The starting design was a 123-residue nanobody, modelled with its three CDR loops and part of its framework against a bacterial 2Fe-2S iron-sulfur cluster binding domain-containing protein. All structures and binding effects here were computed rather than measured, and may be mistaken.

Target sequence: MPKLTIYNPRGELEAEGEVESGTNLLQASVKLGAKHGSACGGVCSCSTCHCWVKKGFDSLSEQEDNEADILDRAFDVKPISRLGCQAEISNEDVVYQITEESERTWYDEHPKERHEAEAKGLWPPKK

Starting nanobody, numbered sequentially rather than by an antibody scheme: QVQLQESGGGLVQAGGSLRLTCALSERTDNLIAMGWFRQPPGKEREFVASLIWKRGRTHYTDSVKGRFTISRDNAENTLYLQMNSLKTEDTAVYYCAAHFDESSYGGLPELYWGQGTQVTVSS

Computed backbone of the complex, before any changes:
Amino acid sequence: MPKLTIYNPRGELEAEGEVESGTNLLQASVKLGAKHGSACGGVCSCSTCHCWVKKGFDSLSEQEDNEADILDRAFDVKPISRLGCQAEISNEDVVYQITEESERTWYDEHPKERHEAEAKGLWPPKK
Amino acid sequence: QVQLQESGGGLVQAGGSLRLTCALSERTDNLIAMGWFRQPPGKEREFVASLIWKRGRTHYTDSVKGRFTISRDNAENTLYLQMNSLKTEDTAVYYCAAHFDESSYGGLPELYWGQGTQVTVSS
């Protein structure tokens, strides 16, 4: 099974593990417990699952026109940008980084976890 | 080892055109994507356009869509940015960037950057 490695927006390791081929990055992030948000619930109608694929980019499923159109409106787009809900893992290992917008979206969708992180001074990120 | 060199910048009147060129110093099979970024005066560097090298898919920021065209010459390891209908807000230092699939499993790869070429659009 391919290994998936996920970094948070600050470049810190957030999660890693083996995932099944055919799983998209967003689905895999849920299984691995990463804070990869998606306001539309993974139906390719928003850019909040935007991530940066650091390794294994060419092994992911082909980007279709609907994903490309949504990505053009995302914040902090890079040449290696994908929407996590549209990028399916094949047979090669993948490394990706969650965007700041996606992490914020995750916390907006998980208010208990957000409040706990705020109480510990861990959210929002300082700087 | 890998170096990126931009050229083609200059002074142009609004409504004019320029073509930027970015040359890679070495041919490599692990090139994933290349793109153009720009840094307007007093602002942070921002994304302009990108091209996924093997698959050829392109992306553009909204403000340049329909005016700029990113393209490549695979035989010469060269990326182009054709900039048409230039506006004064396009004034910036333009940077070429490349991403390679060479990172270690324990770290994040660095995006490789060129030195930049100045584009100035006068009214």

The binder's Ala33, Phe37 and Ser50 gathered around target Pro79, while its Ile32 and Ile52 rested on target Phe57. Arg55, Arg57 and His59 of CDR2, with framework Lys65, faced an acidic target stretch containing Glu62, Asp65 and Asp72. CDR3 lay against target Lys54 and Lys55.

The first candidate combined p.Ala33Gly, p.His59Phe and p.Ser103Gly, one in each CDR, and was expected to lower affinity for the target. Binder Ala33 had touched target Pro79, and His59 had hydrogen-bonded to target Gln63 and Asp72, whereas Ser103 had no consistent partner. Glycine lacks alanine's methyl group and phenylalanine cannot form those bonds, so either loss could have mattered. No reliable binding arrangement emerged, and the starting design was kept.

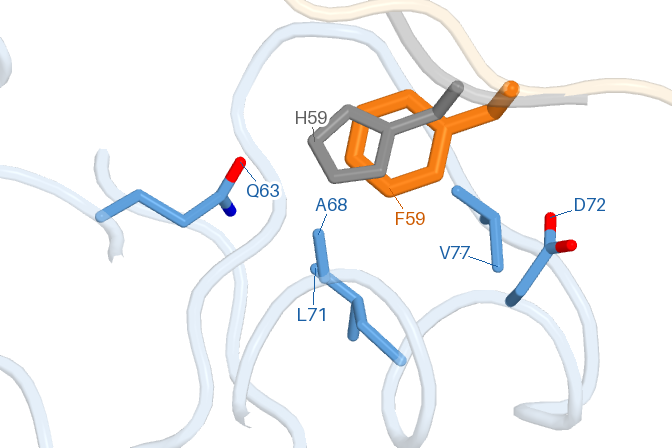
The p.His59Phe site, with the old side chain gray, the new one orange, and target Gln63, Ala68 and Asp72 blue. Throughout, dashed lines are the polar contacts of just the one model drawn; the text goes by what most predictions agree on, which may be fewer bonds.

The variant with p.Gly35Asn in CDR1 and p.Arg55Leu in CDR2 was predicted to bind far worse. Binder Gly35 had only grazed target Pro79, but Arg55 had formed a salt bridge with target Glu62 and hydrogen bonds to the target backbone at Asp58 and Leu60. Leucine offers neither charge nor side-chain hydrogen bonds. That was a plausible cause, although the variant could not be placed confidently and the added asparagine may also have interfered.

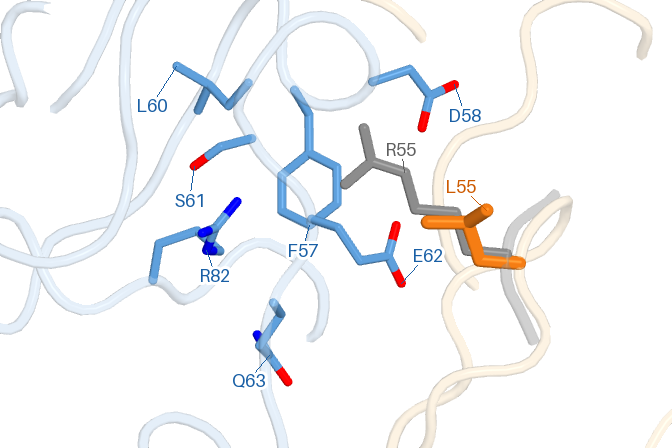
The p.Arg55Leu variant laid onto the earlier pose, beside target Asp58, Leu60 and Glu62.

The sequence containing p.Tyr105Thr bound with about the same predicted tightness. This CDR3 tyrosine had leaned on target Lys55, while the smaller threonine merely brushed target Tyr7. The ring therefore seemed dispensable, but the starting design remained the best design so far.

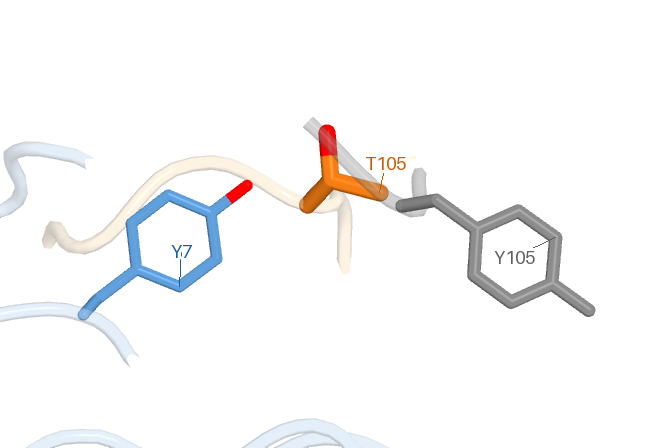
The p.Tyr105Thr site near target Tyr7, with the old binder laid onto the new pose.

Together, p.Arg55Leu, p.Gly106Glu and p.Leu108Phe were expected to lower affinity sharply. Neither CDR3 position, 106 or 108, had held a steady contact, and the new complex was too uncertain to interpret. Two rejected candidates now shared the loss of binder Arg55, which pointed to its polar contacts without isolating them.

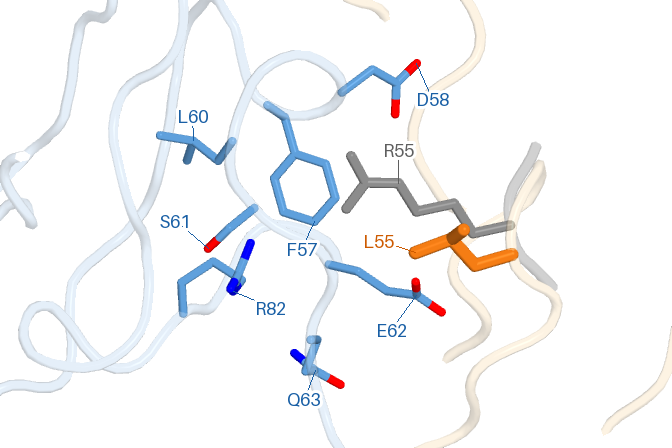
The p.Arg55Leu site with target Asp58, Leu60, Glu62 and Arg82.

The p.Ser50Glu, p.Ile52Leu and p.Leu108Val variant was predicted to bind much worse. In CDR2, Ser50 had sat against target Pro79 and Ile52 against target Phe57, while CDR3's Leu108 had no regular partner. A longer, charged side chain beside proline's nonpolar ring may have been hard to accommodate, but with three mutations and no dependable pose, the cause stayed open.

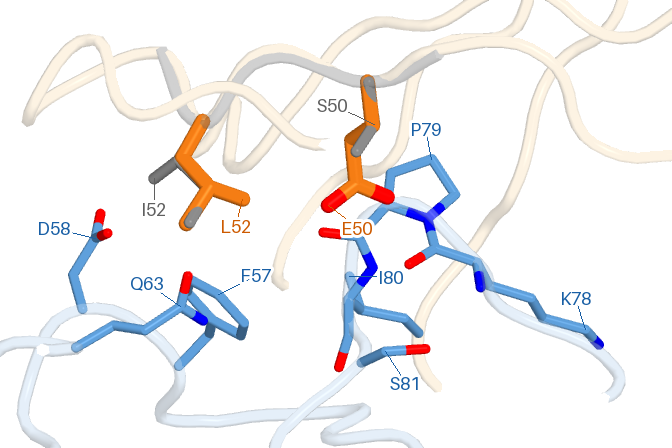
The variant with p.Ser50Glu and p.Ile52Leu laid onto the earlier pose, near target Phe57 and Pro79.

The sequence containing p.Ile32Val in CDR1 was computed to bind far more tightly and became the best design so far. Valine, one carbon smaller, kept the hydrophobic contact with target Phe57. Elsewhere, binder Leu108 reached target Gln97, the backbone of binder Pro109 gained a hydrogen bond to target Lys54, and binder Arg55 no longer sat close to the like-charged target Arg82. The smaller side chain perhaps let the whole nanobody settle more comfortably.

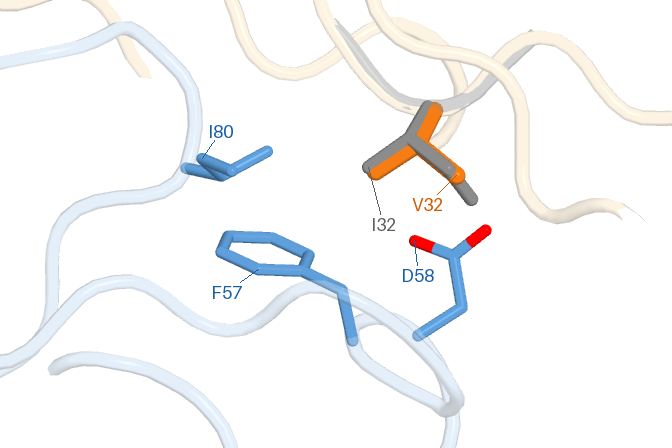
The p.Ile32Val site with target Phe57, Asp58 and Ile80.

Next door, p.Leu31Trp was expected to reduce affinity greatly. Binder Leu31 had made only glancing contact with target Asp58, and the tryptophan variant yielded no trustworthy pose. Its bulk might have disturbed CDR1, but the contacts did not explain the result. Leucine stayed.

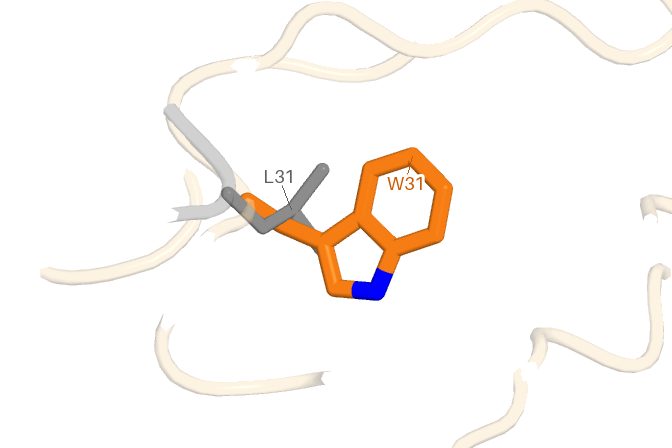
The p.Leu31Trp site, with no target residue close enough to be drawn.

The p.Gly107Glu variant was predicted to bind better and was carried forward. This CDR3 glycine had skimmed target Tyr7, and the glutamate found no stable partner, so direct contacts did not account for the gain. A less flexible loop or longer-range attraction to the target's lysines were possible reasons.

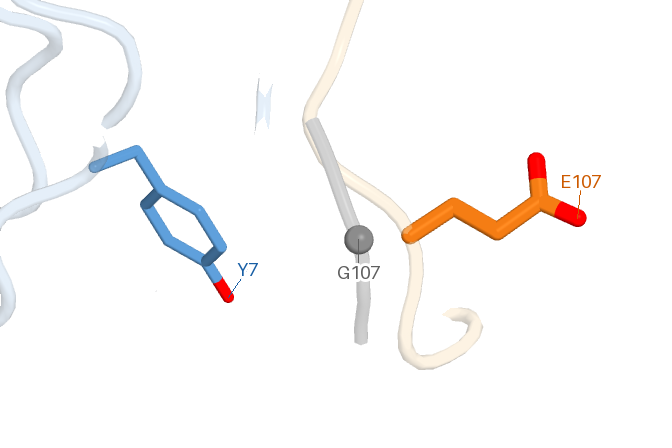
The p.Gly107Glu site beside target Tyr7.

The sequence containing p.His99Phe, p.Ser104Asp and p.Leu108Ser, all in CDR3, bound far more loosely in the prediction. Binder Phe99 lay against target Pro79 and Ile80 but lacked histidine's hydrogen bond to the target Lys54 backbone. Serine gave up the contacts that Leu108 by then made with target Tyr7, Gly11 and Lys54, and binder Pro109 and Leu111 also lost their holds. A new salt bridge from Asp104 to target Lys55 and a backbone bond from binder Glu102 to target Lys54 evidently did not compensate.

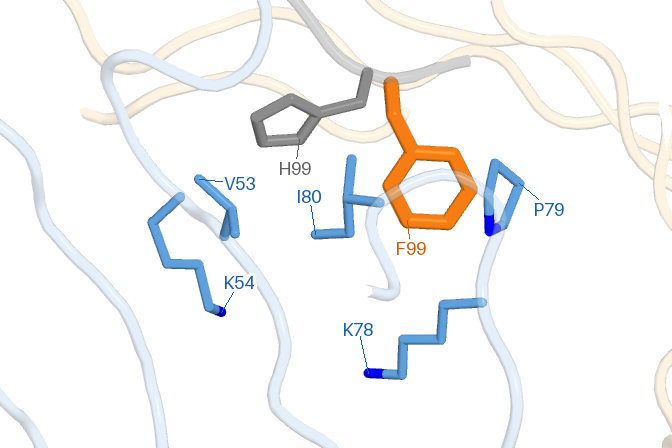
The p.His99Phe site with target Lys54, Pro79 and Ile80.

In the same loop, p.Glu102Asp, p.Ser103Pro and p.Tyr105Thr were expected to raise affinity, and all three joined the best design so far. Binder positions 102 and 103 touched target Lys55 only lightly, before and after. Tyr105 had no lasting contact at this stage, whereas Thr105 hydrogen-bonded to that lysine through its backbone. Proline may have helped shape the loop for this bond, but no single mutation could be credited.

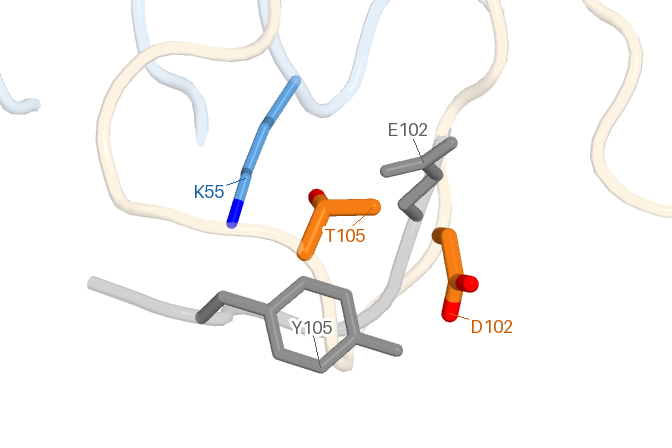
The p.Tyr105Thr and p.Glu102Asp sites near target Lys55.

The p.Gly106Asp, p.Glu107Gly and p.Leu108Ile variant was predicted to bind far worse. Binder position 106 lost its backbone hydrogen bond to target Lys55, and Gly107 kept only a faint contact with that lysine. Ile108 retained target Tyr7 and Lys54 but not Gly11, while binder Pro109 lost its bond to target Lys54. The loop may have needed glycine's backbone freedom at 106, although this candidate also undid the earlier favorable mutation at 107.

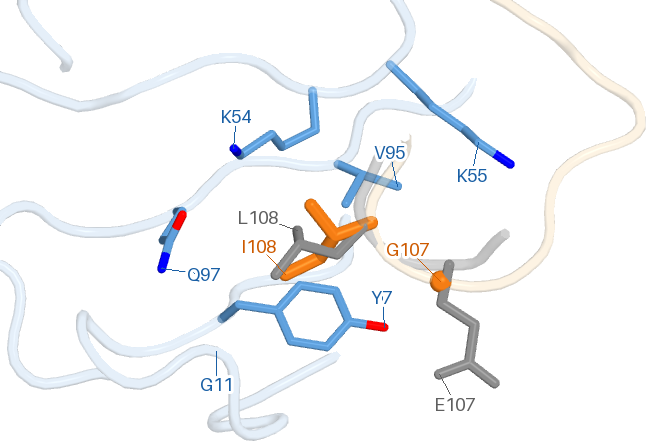
The p.Leu108Ile and p.Glu107Gly sites with target Tyr7, Gly11, Lys54 and Lys55.

The sequence containing p.Pro109Ala was modelled as binding much more loosely. The CDR3 proline had nestled against target Lys54 and Lys55, with a backbone hydrogen bond to the former. Alanine hardly reached Lys54, and the bond from binder Gly106 to target Lys55 disappeared too. Since alanine has the same backbone carbonyl, the loss suggested that proline's rigid ring had held the loop in position.

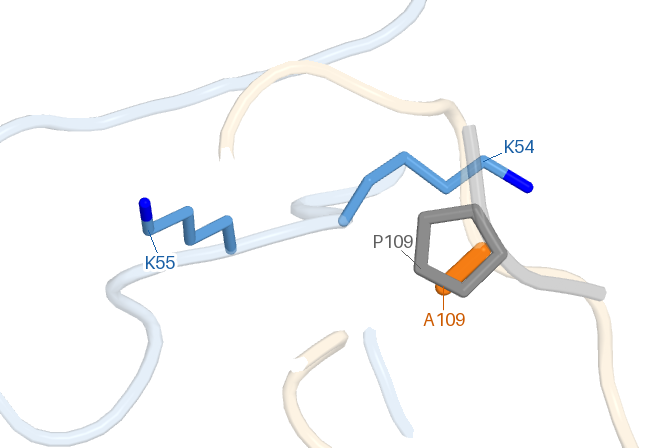
The p.Pro109Ala site with target Lys54 and Lys55.

In CDR2, p.Arg57Thr was expected to lower affinity steeply. The arginine had stretched along target Gln63 and Ala68, hydrogen-bonding to the Gln63 backbone and forming a salt bridge with target Asp65. Threonine, short and neutral, only brushed Gln63, suggesting that reach and charge mattered here.

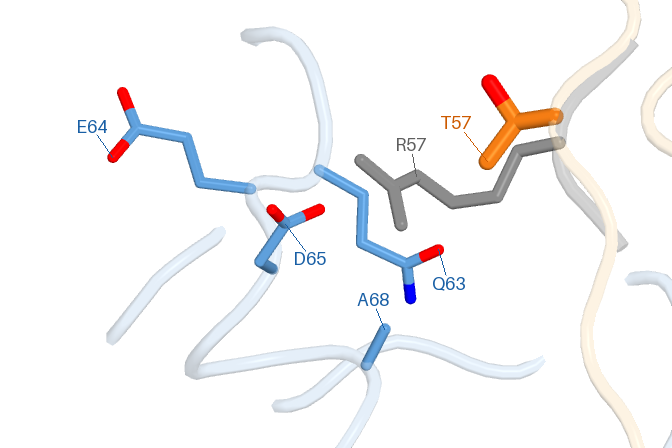
The p.Arg57Thr site with target Gln63, Asp65 and Ala68.

The p.Arg57Gly variant was also predicted to bind far worse. Glycine kept none of arginine's contacts. Binder His59 and Tyr60 gained contacts with target Leu71 and Asp72 respectively, but CDR3 lost backbone bonds to target Lys54 and Lys55. Arg57, which was retained, thus appeared to help position the wider interface.

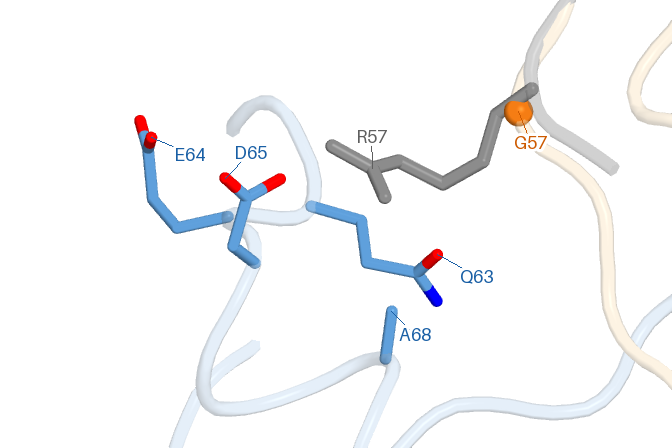
The p.Arg57Gly site with target Gln63, Asp65 and Ala68.

The sequence containing p.Asn30Tyr in CDR1 and p.Ile52Ala in CDR2 was computed to bind more tightly and was adopted. Binder position 30 had no persistent contact in either form, and Ala52 still met target Phe57. Binder His59 gained target Leu71, and binder Asp101 formed a salt bridge with target Lys55. Against that, binder Pro109 slipped off Lys55 and binder Arg55 again approached target Arg82. Less bulk beside Phe57 may have helped, but the two mutations were not tested separately.

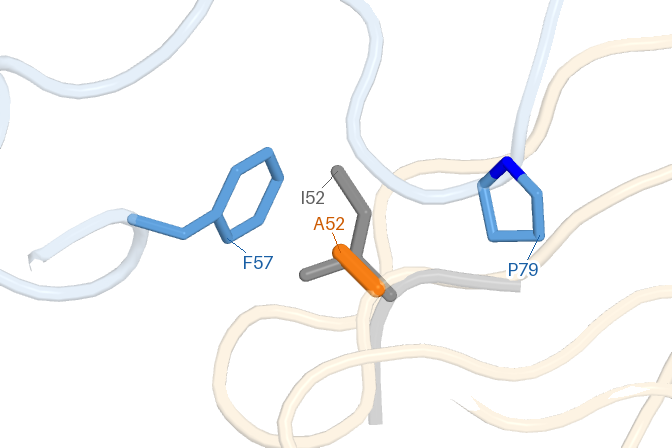
The p.Ile52Ala site with target Phe57 and Pro79.

That candidate was the best overall, with a confidently modelled interface and far better predicted binding than the start. It carried p.Asn30Tyr, p.Ile32Val, p.Ile52Ala, p.Glu102Asp, p.Ser103Pro, p.Tyr105Thr and p.Gly107Glu.

Final nanobody: QVQLQESGGGLVQAGGSLRLTCALSERTDYLVAMGWFRQPPGKEREFVASLAWKRGRTHYTDSVKGRFTISRDNAENTLYLQMNSLKTEDTAVYYCAAHFDDPSTGELPELYWGQGTQVTVSS

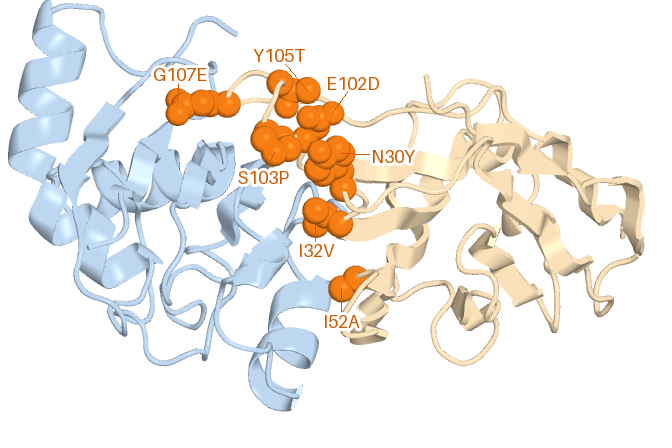
The final complex, with the target pale blue, the binder pale orange and side chains that differ from the start as orange spheres.

The predictions favored compact hydrophobic side chains against target Phe57: valine at binder position 32 and, less certainly, alanine at 52. Around target Pro79 they kept the binder's small Ala33 and Ser50 beside its aromatic Phe37. The target's acidic stretch was best served by long, positive side chains and hydrogen-bonding groups, most clearly binder Arg57 and probably Arg55 and His59, alongside the untested Lys65.

Against target Tyr7, Lys54 and Lys55, they favored a CDR3 with hydrogen-bonding His99, acidic Asp101 and Glu107, hydrophobic Leu108, and Gly106 and Pro109 presenting the backbone to the lysines. The clearest things to avoid in the binder were shortening Arg57, removing the ring of Pro109 and placing tryptophan at 31. Leucine at 55 and glutamate at 50 also looked unfavorable, though they were only tried alongside other mutations.